Student: How does a binder grip a site that mixes acidic side chains, exposed loop backbone and small hydrophobic patches? The target is a Bacillus 3D domain-containing protein.

Target sequence: MQKAEADAEKKDARIQALEDEVASLRAEVKAKPKENNESVNETHHAIQPAWQTFEASAYTADCPEGCSGVTATGLDVTGTIYHAGKRIIAVDPSVIALGSTVEIKQADGTTFEAVAQDTGGYIKGAKIDVLAADEADAVQFGRQSVQLRVIN

Starting minibinder, 88 residues: QSLKEEMEELMDKWADHQIERLKEAGIKSIPPKEDIWGYLALNSEPYLLSQLKKLYPNFKDEDLDYDVMDELTSDAYDKIKNYFEENN

The two are predicted to dock like this:
């Protein structure tokens, strides 16, 4: 059972440490953003985007009593799980920018393209949620490790 | 009543709805909590936020307490799992 006072103290310290780490990483990126990219621009023409491991789950647009059924980018998904022919997913926008097209590879080698159109309070870091057509599909998808790469 | 008590009532109602949706989908058993957590959390969150905004028009997404939400999502899982164990 959590206690608000003790939890608040630990959260404050943890938040400060994370904020310091983020600030340091952002300063590092700004200090070297284009020098490496410009000299690597020619070489990255030959370099394929790297696959990264993500945890994936699935969700549906079901929402009783009149929730909007609208994604973070404003898409109405009550009638489709695709946008522009690509599977709709929820992402952490600090990791995968909204609007990005990604390729997802499941453990059995099956691949599909997806587009980052949604977010959620539980989708942080290397996590995604794949929009499924119904509850049976979402439950069957379960929680699985996937490989993901941004292709746009 | 308190915000937490409102969330408890809403999540209990959501769990009942979820049982009916899973029955309609032909589900007979519920996988372990860790395997279905993403589905439960992400399907309930929009409902909870929508209902809380009706009760508290100034409620913002940032006001949702995710420690409480974790607790209530776990309670909803237990209710759903117990239903299917008792009825199948």
């Amino acid at each position: 059972m959590q206690k608000a006072e003790a939890d608040a103290e630990k959260k404050d310290a943890r938040i400060q440490a994370l904020e310091d780490e983020v600030a340091s990483l952002r300063a590092e990126v700004k200090a070297k953003p284009k020098e490496n990219n410009e000299s690597v621009n020619e070489t990255h023409h030959a370099i394929q985007p790297a696959w990264q491991t993500f945890e994936a789950s699935a969700y549906t647009a079901d929402c009783p009593e009149g929730c909007s059924g609208v994604t973070a980018t404003g898409l109405d998904v009550t009638g489709t799980i695709y946008h522009a022919g690509k599977r709709i997913i929820a992402v952490d926008p600090s990791v995968i920018a909204l609007g990005s097209t990604v390729e997802i590879k499941q453990a059995d080698g099956t691949t599909f393209e997806a587009v980052a159109q949604d977010t959620g309070g539980y989708i942080k870091g290397a996590k995604i949620d794949v929009l499924a057509a119904d509850e049976a599909d979402a439950v069957q998808f379960g929680r699985q490790s996937v490989q993901l790469r941004v292709i746009n | 009543q308190s915000l937490k008590e409102e969330m408890e009532e809403l999540m209990d109602k959501w769990a009942d709805h979820q049982i009916e949706r899973l029955k309609e989908a032909g589900i007979k058993s519920i996988p372990p909590k860790e395997d279905i957590w993403g589905y439960l959390a992400l399907n309930s969150e929009p409902y909870l936020l929508s209902q809380l905004k009706k009760l508290y028009p100034n409620f913002k997404d940032e006001d949702l307490d995710y420690d409480v939400m974790d607790e209530l999502t776990s309670d909803a899982y237990d209710k759903i799992k117990n239903y299917f164990e008792e009825n199948n």

Tutor: It has to cover the greasy patches while giving partners to the polar groups it buries. All structures and outcomes here are computed predictions, not measurements. Each candidate mutates the best binder so far, the template, and is compared with it.

Student: Are tyrosine 39 to isoleucine and aspartate 67 to tyrosine likely to make the binder stickier?

Tutor: No, likely far less sticky. Tyr39, on the binder's second helix, rests against target Glu135, Ala138 and Val139, while binder Asp67 has no steady contact. No reliable bound structure emerges. Losing the ring at 39 is the likelier cause, though the mutations aren't separated.

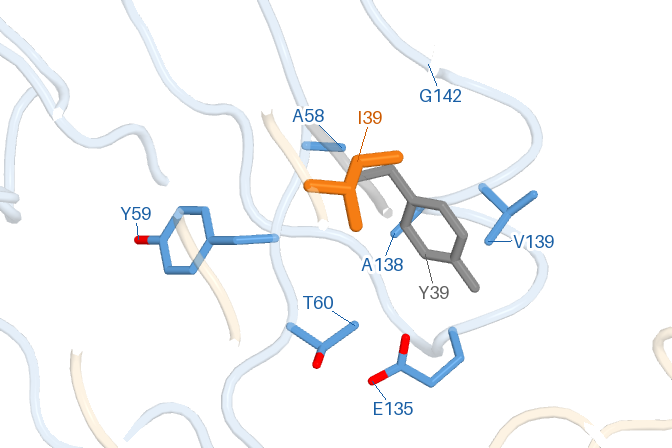
Tyrosine 39 to isoleucine near target Glu135, Ala138 and Val139, with the old side chain gray, the new orange and target residues blue. Only one of the repeated predictions is pictured each time, with dashes for its possible hydrogen bonds; the discussion ignores those that don't recur across predictions.

Student: Real talk, are tryptophan 14 to glutamine and glycine 38 to asparagine bad news for binding?

Tutor: Yes, predicted binding suffers badly, and the binder's placement becomes uncertain. Its Trp14 covers target Pro64, and its Gly38 grazes target Ser57, Ala58 and Asp129. Lost aromatic cover or new crowding could be responsible.

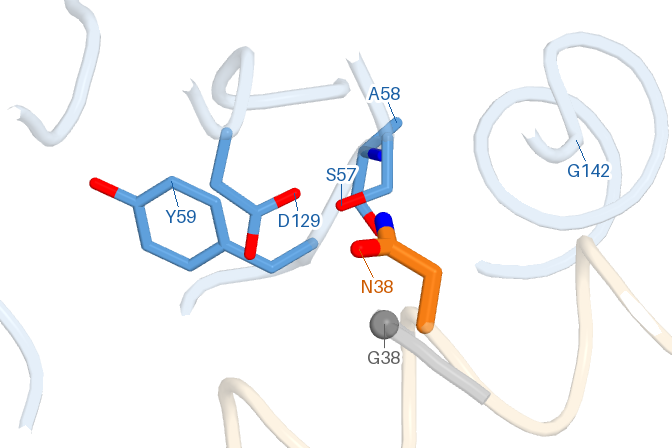
Glycine 38 to asparagine, overlaid on the earlier pose, near target Ser57, Ala58 and Asp129.

Student: Is the candidate with aspartate 67 to asparagine and aspartate 70 to leucine worth synthesizing, going by its predicted binding?

Tutor: No, it is expected to bind far worse, with no convincing docked arrangement. Binder Asp70, on the third helix, hydrogen-bonds to target Tyr122, which leucine's side chain cannot do.

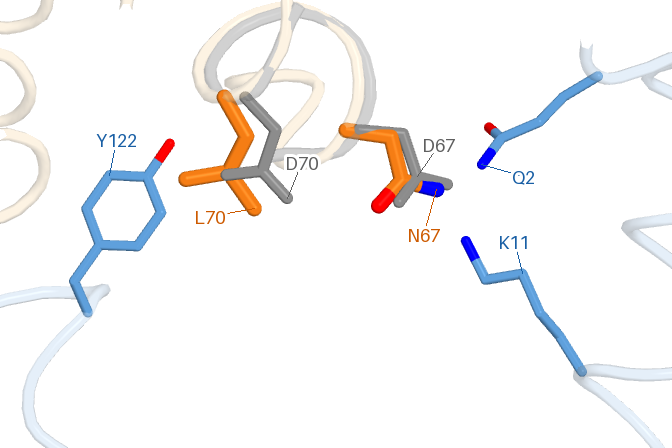
Aspartate 67 to asparagine and aspartate 70 to leucine, overlaid on the earlier pose, with target Tyr122.

Student: Would proline 46 to methionine and serine 50 to histidine make it stickier?

Tutor: Yes, likely stickier, and this becomes the template. Both old residues only brush the target loop around Cys67. Binder Met46 still touches lightly, but His50 lies against target Gly66 and Cys67 and hydrogen-bonds to Gly66's backbone. Longer reach may help, as may removing a proline from a helix.

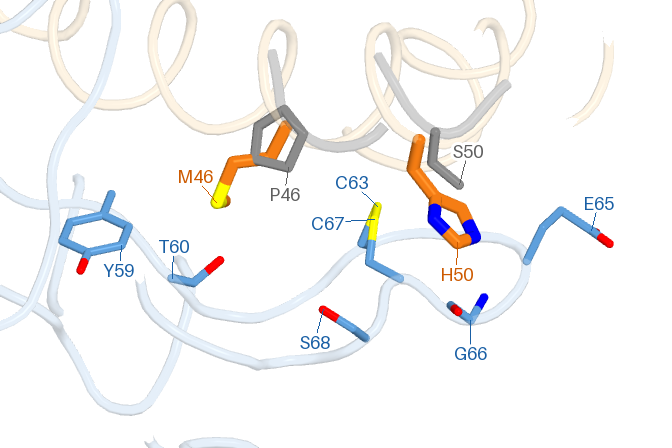
Proline 46 to methionine and serine 50 to histidine beside target Cys63, Gly66 and Cys67.

Student: Is tyrosine 39 to lysine bad news?

Tutor: Yes, predicted binding drops sharply, leaving no dependable complex. Lysine might seem suited to target Glu135, but this lone mutation suggests that the patch around Glu135 and Ala138 needs a broad ring more than an opposite charge.

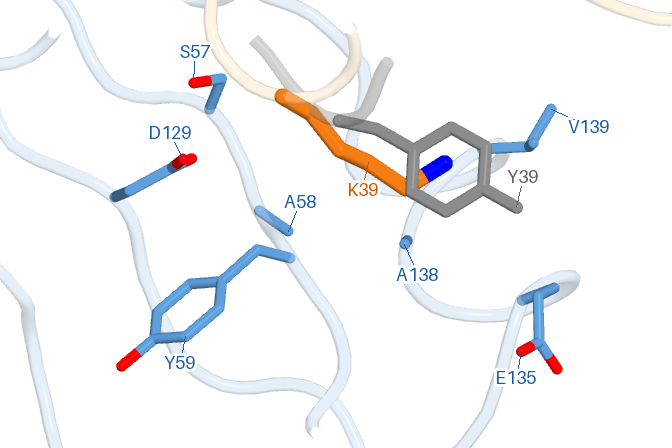
Tyrosine 39 to lysine, overlaid on the earlier pose, near target Ala58, Glu135 and Ala138.

Student: Is leucine 22 to arginine worth making?

Tutor: No, it is predicted to bind far worse, and cannot be placed reliably. Binder Leu22, on the first helix, only skims target Glu135 and Val139, so contacts hardly explain this. Perhaps leucine supports the binder's own fold.

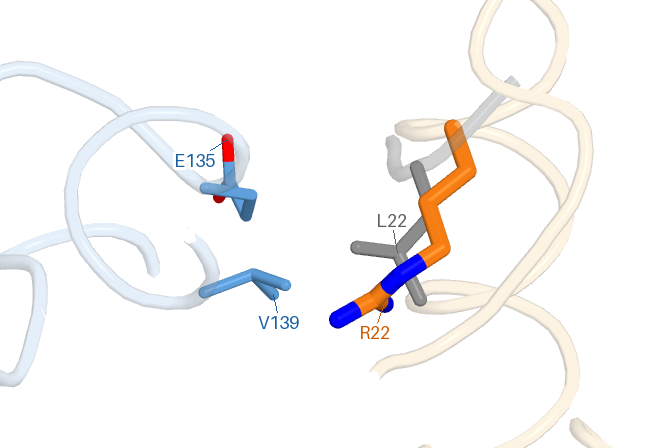
Leucine 22 to arginine, overlaid on the earlier pose, near target Glu135 and Val139.

Student: Are aspartate 35 to glutamine and glutamate 45 to aspartate likely to add stickiness?

Tutor: No, likely less sticky. Binder residue 35 keeps its backbone bond to target Arg143. Binder Glu45 meets target Gly120 and Tyr122 and hydrogen-bonds to Gly121's backbone, whereas the shorter aspartate scarcely reaches that loop here. Either mutation could be responsible.

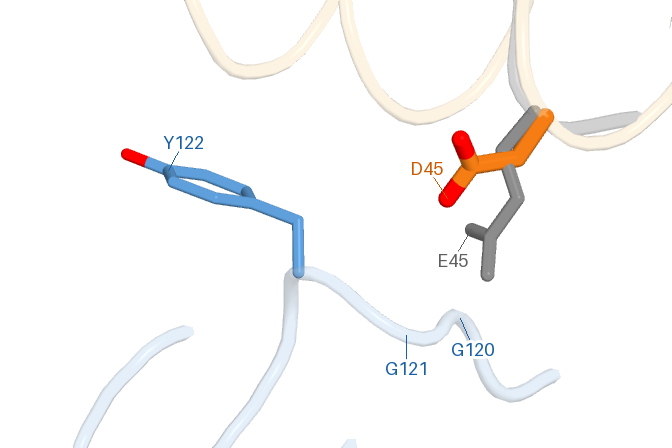
Glutamate 45 to aspartate beside target Gly120, Gly121 and Tyr122.

Student: Is leucine 42 to serine bad news?

Tutor: No, good news: predicted binding rises, giving a new template. Leucine presses against target Tyr59 and Asp129; serine instead hydrogen-bonds to Asp129, and the binder shifts. That carboxylate plausibly prefers a hydroxyl to a hydrocarbon neighbor.

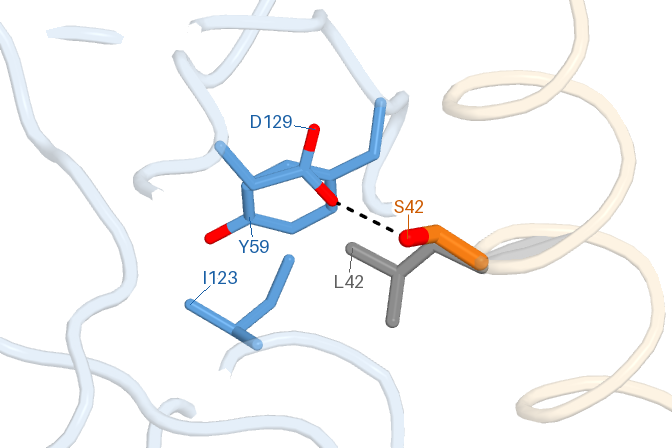
Leucine 42 to serine, in the new pose, near target Tyr59, Ile123 and Asp129.

Student: Is lysine 13 to arginine with threonine 73 to isoleucine worth synthesizing?

Tutor: Yes, likely worth it: predicted binding improves, and both carry forward. Neither old residue has a steady target contact. With the binder repositioned, its Arg13 forms a salt bridge with target Glu65, and its Ile73 lays hydrophobic surface against target Tyr122. Either could supply the gain.

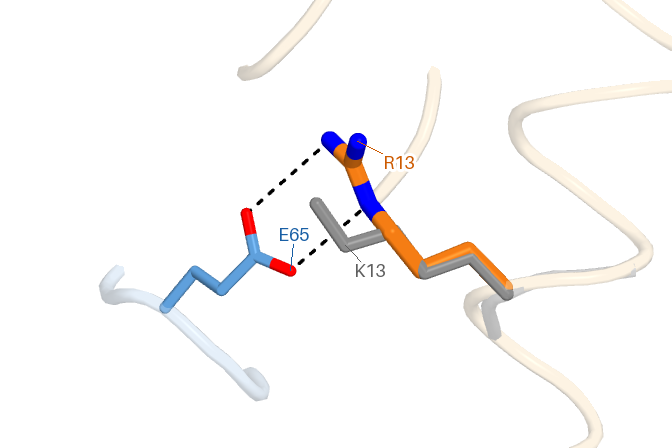
Lysine 13 to arginine, in the new pose, beside target Glu65.

Student: Would arginine 13 to lysine and histidine 50 to glutamate make it stickier?

Tutor: No, likely unchanged, so the template stays. Lysine keeps the salt bridge to target Glu65, and glutamate touches target Cys67 as histidine does.

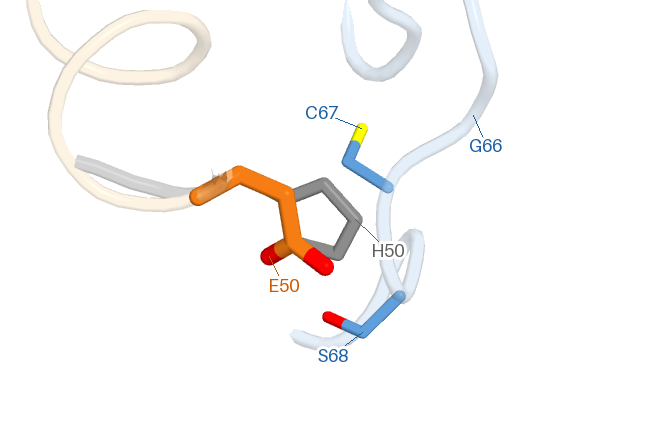
Histidine 50 to glutamate, in the new pose, near target Gly66, Cys67 and Ser68.

Student: Real talk, are tyrosine 39 to valine and alanine 41 to tryptophan bad news?

Tutor: Yes, modelled binding suffers greatly. Valine keeps target Ala138 and picks up Ser57 and Gly142, but loses Glu135 and Val139. Tryptophan adds target Gly121 to alanine's contact with Tyr122. The binder shifts, and its Asn43 loses a hydrogen bond to target Thr60. The missing tyrosine is again a suspect, though tryptophan's bulk may contribute.

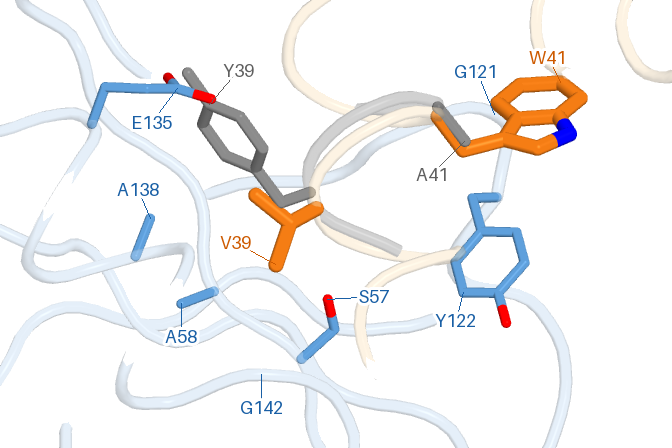
Tyrosine 39 to valine and alanine 41 to tryptophan near target Tyr122, Glu135 and Ala138.

Student: Is histidine 17 to aspartate with alanine 41 to serine worth making?

Tutor: Probably not; predicted binding looks unchanged. Aspartate keeps histidine's contact with target Pro64 but loses its hydrogen bond to Glu65, which therefore seems dispensable. Serine, small like alanine, still fits against target Tyr122.

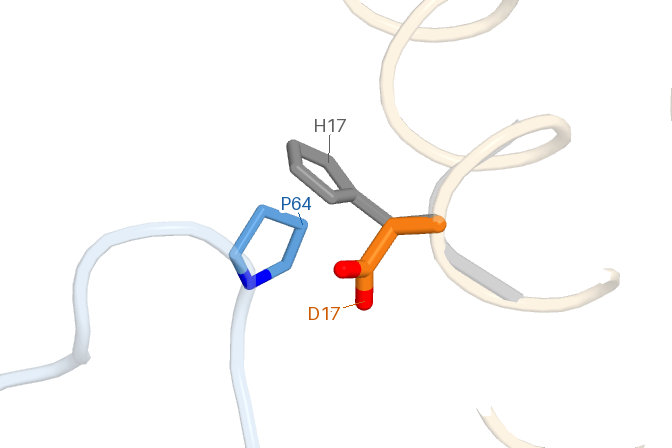
Histidine 17 to aspartate, in the new pose, beside target Pro64.

Student: Are arginine 21 to lysine and alanine 25 to glycine likely to make it stickier?

Tutor: Yes, likely stickier, and this becomes the template. Lysine rests on target Glu135 without arginine's salt bridges to Asp62 and Glu135, while glycine, like alanine, just grazes target Ala136. The binder resettles: its His17 gains a hydrogen bond to target Asp62, and several links to target Glu65 disappear. These trades don't clearly explain the gain.

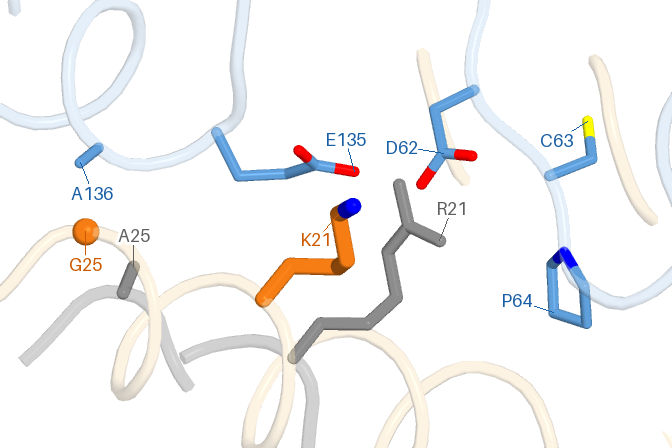
Arginine 21 to lysine and alanine 25 to glycine near target Asp62, Glu135 and Ala136.

Student: Are aspartate 35 to leucine and tyrosine 47 to arginine bad news?

Tutor: Yes, predicted binding suffers. The backbone bond to target Arg143 survives. Arginine trades tyrosine's contact with target Cys63 for a salt bridge to Asp62, but the binder moves, and its Trp14 and His17 lose packing on that loop. That may outweigh the new charge pair, or binder Asp35 may matter in itself.

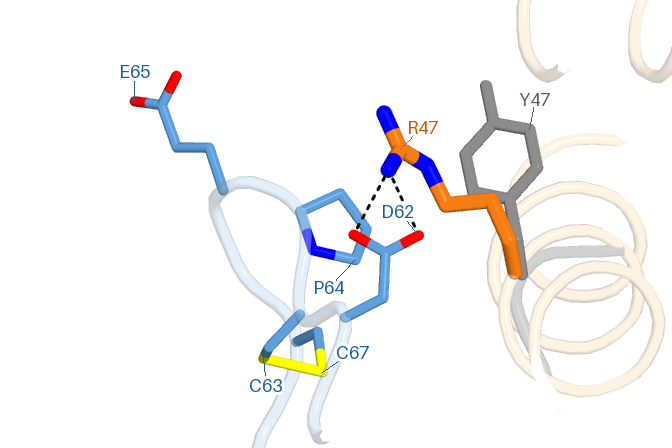
Tyrosine 47 to arginine beside target Asp62, Cys63 and Pro64.

Student: Is arginine 13 to methionine with methionine 69 to valine worth synthesizing?

Tutor: Probably not; expected binding is about the same. Binder position 13 is now marginal with either residue. Binder Val69 meets target Tyr122 more fully than methionine does, but binder Ile73 loses that contact, perhaps an even trade.

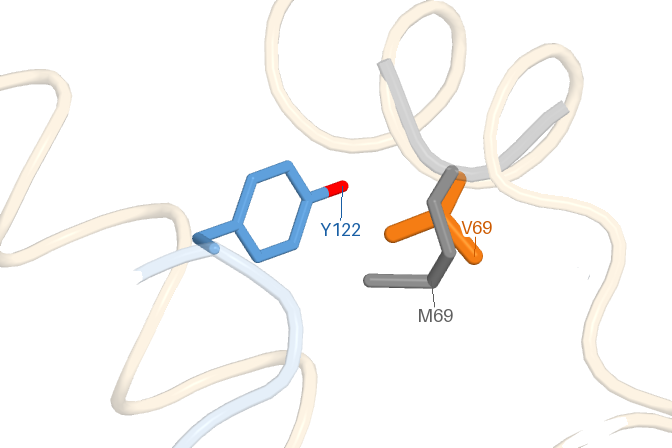
Methionine 69 to valine beside target Tyr122.

Student: Would isoleucine 27 to valine and glutamate 45 to aspartate add stickiness?

Tutor: No, likely unchanged. Valine, in a binder loop, still touches target Ala136, and here aspartate keeps glutamate's contacts with target Gly121 and Tyr122. The earlier loss with this aspartate may therefore reflect its partner mutation at 35, or that template's geometry.

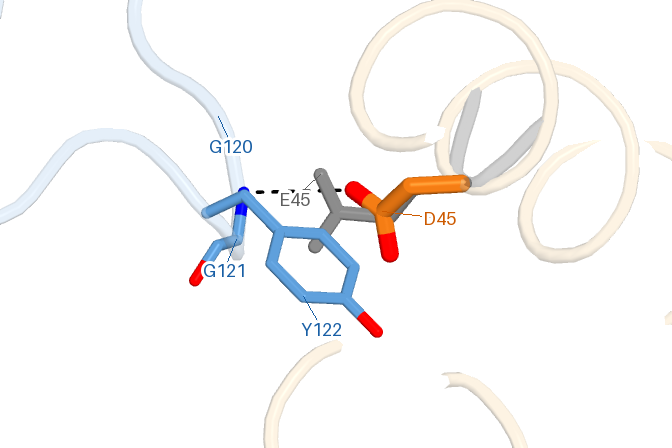
Glutamate 45 to aspartate, in the new pose, near target Gly120, Gly121 and Tyr122.

Student: Are glutamate 45 to proline and tyrosine 66 to phenylalanine bad news?

Tutor: Yes, computed binding falls steeply. Both positions still touch target Tyr122, but proline loses the hydrogen bond to target Gly121, and phenylalanine no longer rests against that glycine. Proline may also distort the second helix, though its share isn't isolated.

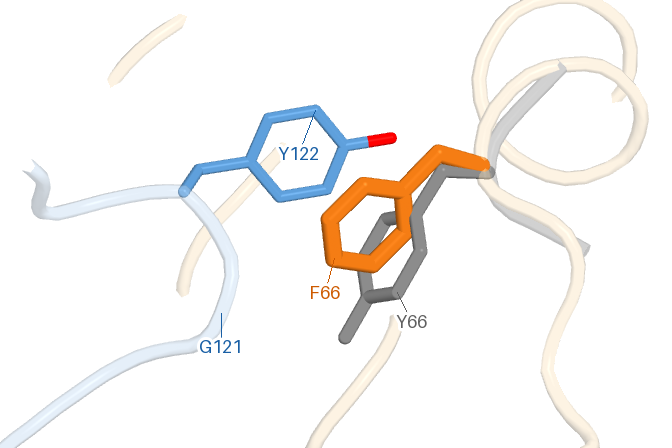
Tyrosine 66 to phenylalanine beside target Gly121 and Tyr122.

Student: Is histidine 50 to glutamate alone worth making?

Tutor: Probably not; predicted binding looks unchanged. Glutamate keeps the contact with target Cys67 and adds hydrogen bonds to Ser68, which may merely replace bonds to water.

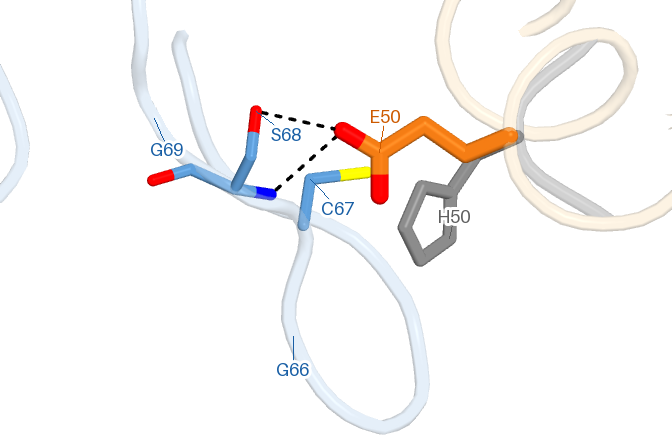
Histidine 50 to glutamate near target Cys67 and Ser68.

Student: Which design comes out best?

Tutor: The current template, predicted to bind far better than the start. It carries Arg13, Lys21, Gly25, Ser42, Met46, His50 and Ile73.

Final sequence: QSLKEEMEELMDRWADHQIEKLKEGGIKSIPPKEDIWGYLASNSEMYLLHQLKKLYPNFKDEDLDYDVMDELISDAYDKIKNYFEENN

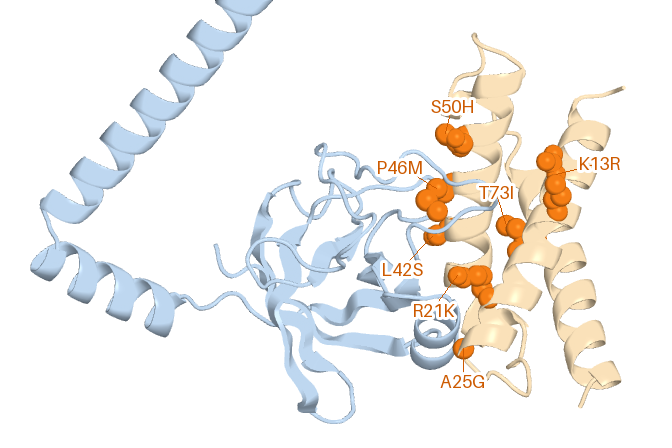
The final complex, target pale blue and binder pale orange, with side chains that differ from the start as orange spheres.

Student: So what does this target want from a binder?

Tutor: The predictions favor tyrosine at binder position 39 against target Glu135, Ala138 and Val139, and a small hydroxyl at 42 for target Asp129. They keep binder Asn43 bonded to target Thr60, an acidic residue at 45 beside target Gly121, and backbone pairing from 35 to target Arg143.

In the favored model, binder Trp14, His17, Met46 and Tyr47 cover the target loop around Cys63 and Pro64 with rings and hydrophobic surface. Target Tyr122 is surrounded by a small binder residue at 41, plus Tyr66, Asp70 and Ile73. Binder positions 13 and 50 look tolerant.

The predictions argue against replacing binder Tyr39 or putting arginine at 22. Less certainly, since the mutations come in pairs, they disfavor proline at 45 and replacing binder Trp14, Asp35, Gly38, Tyr47 or Asp70. An extra salt bridge or hydrogen bond does not by itself ensure tighter predicted binding.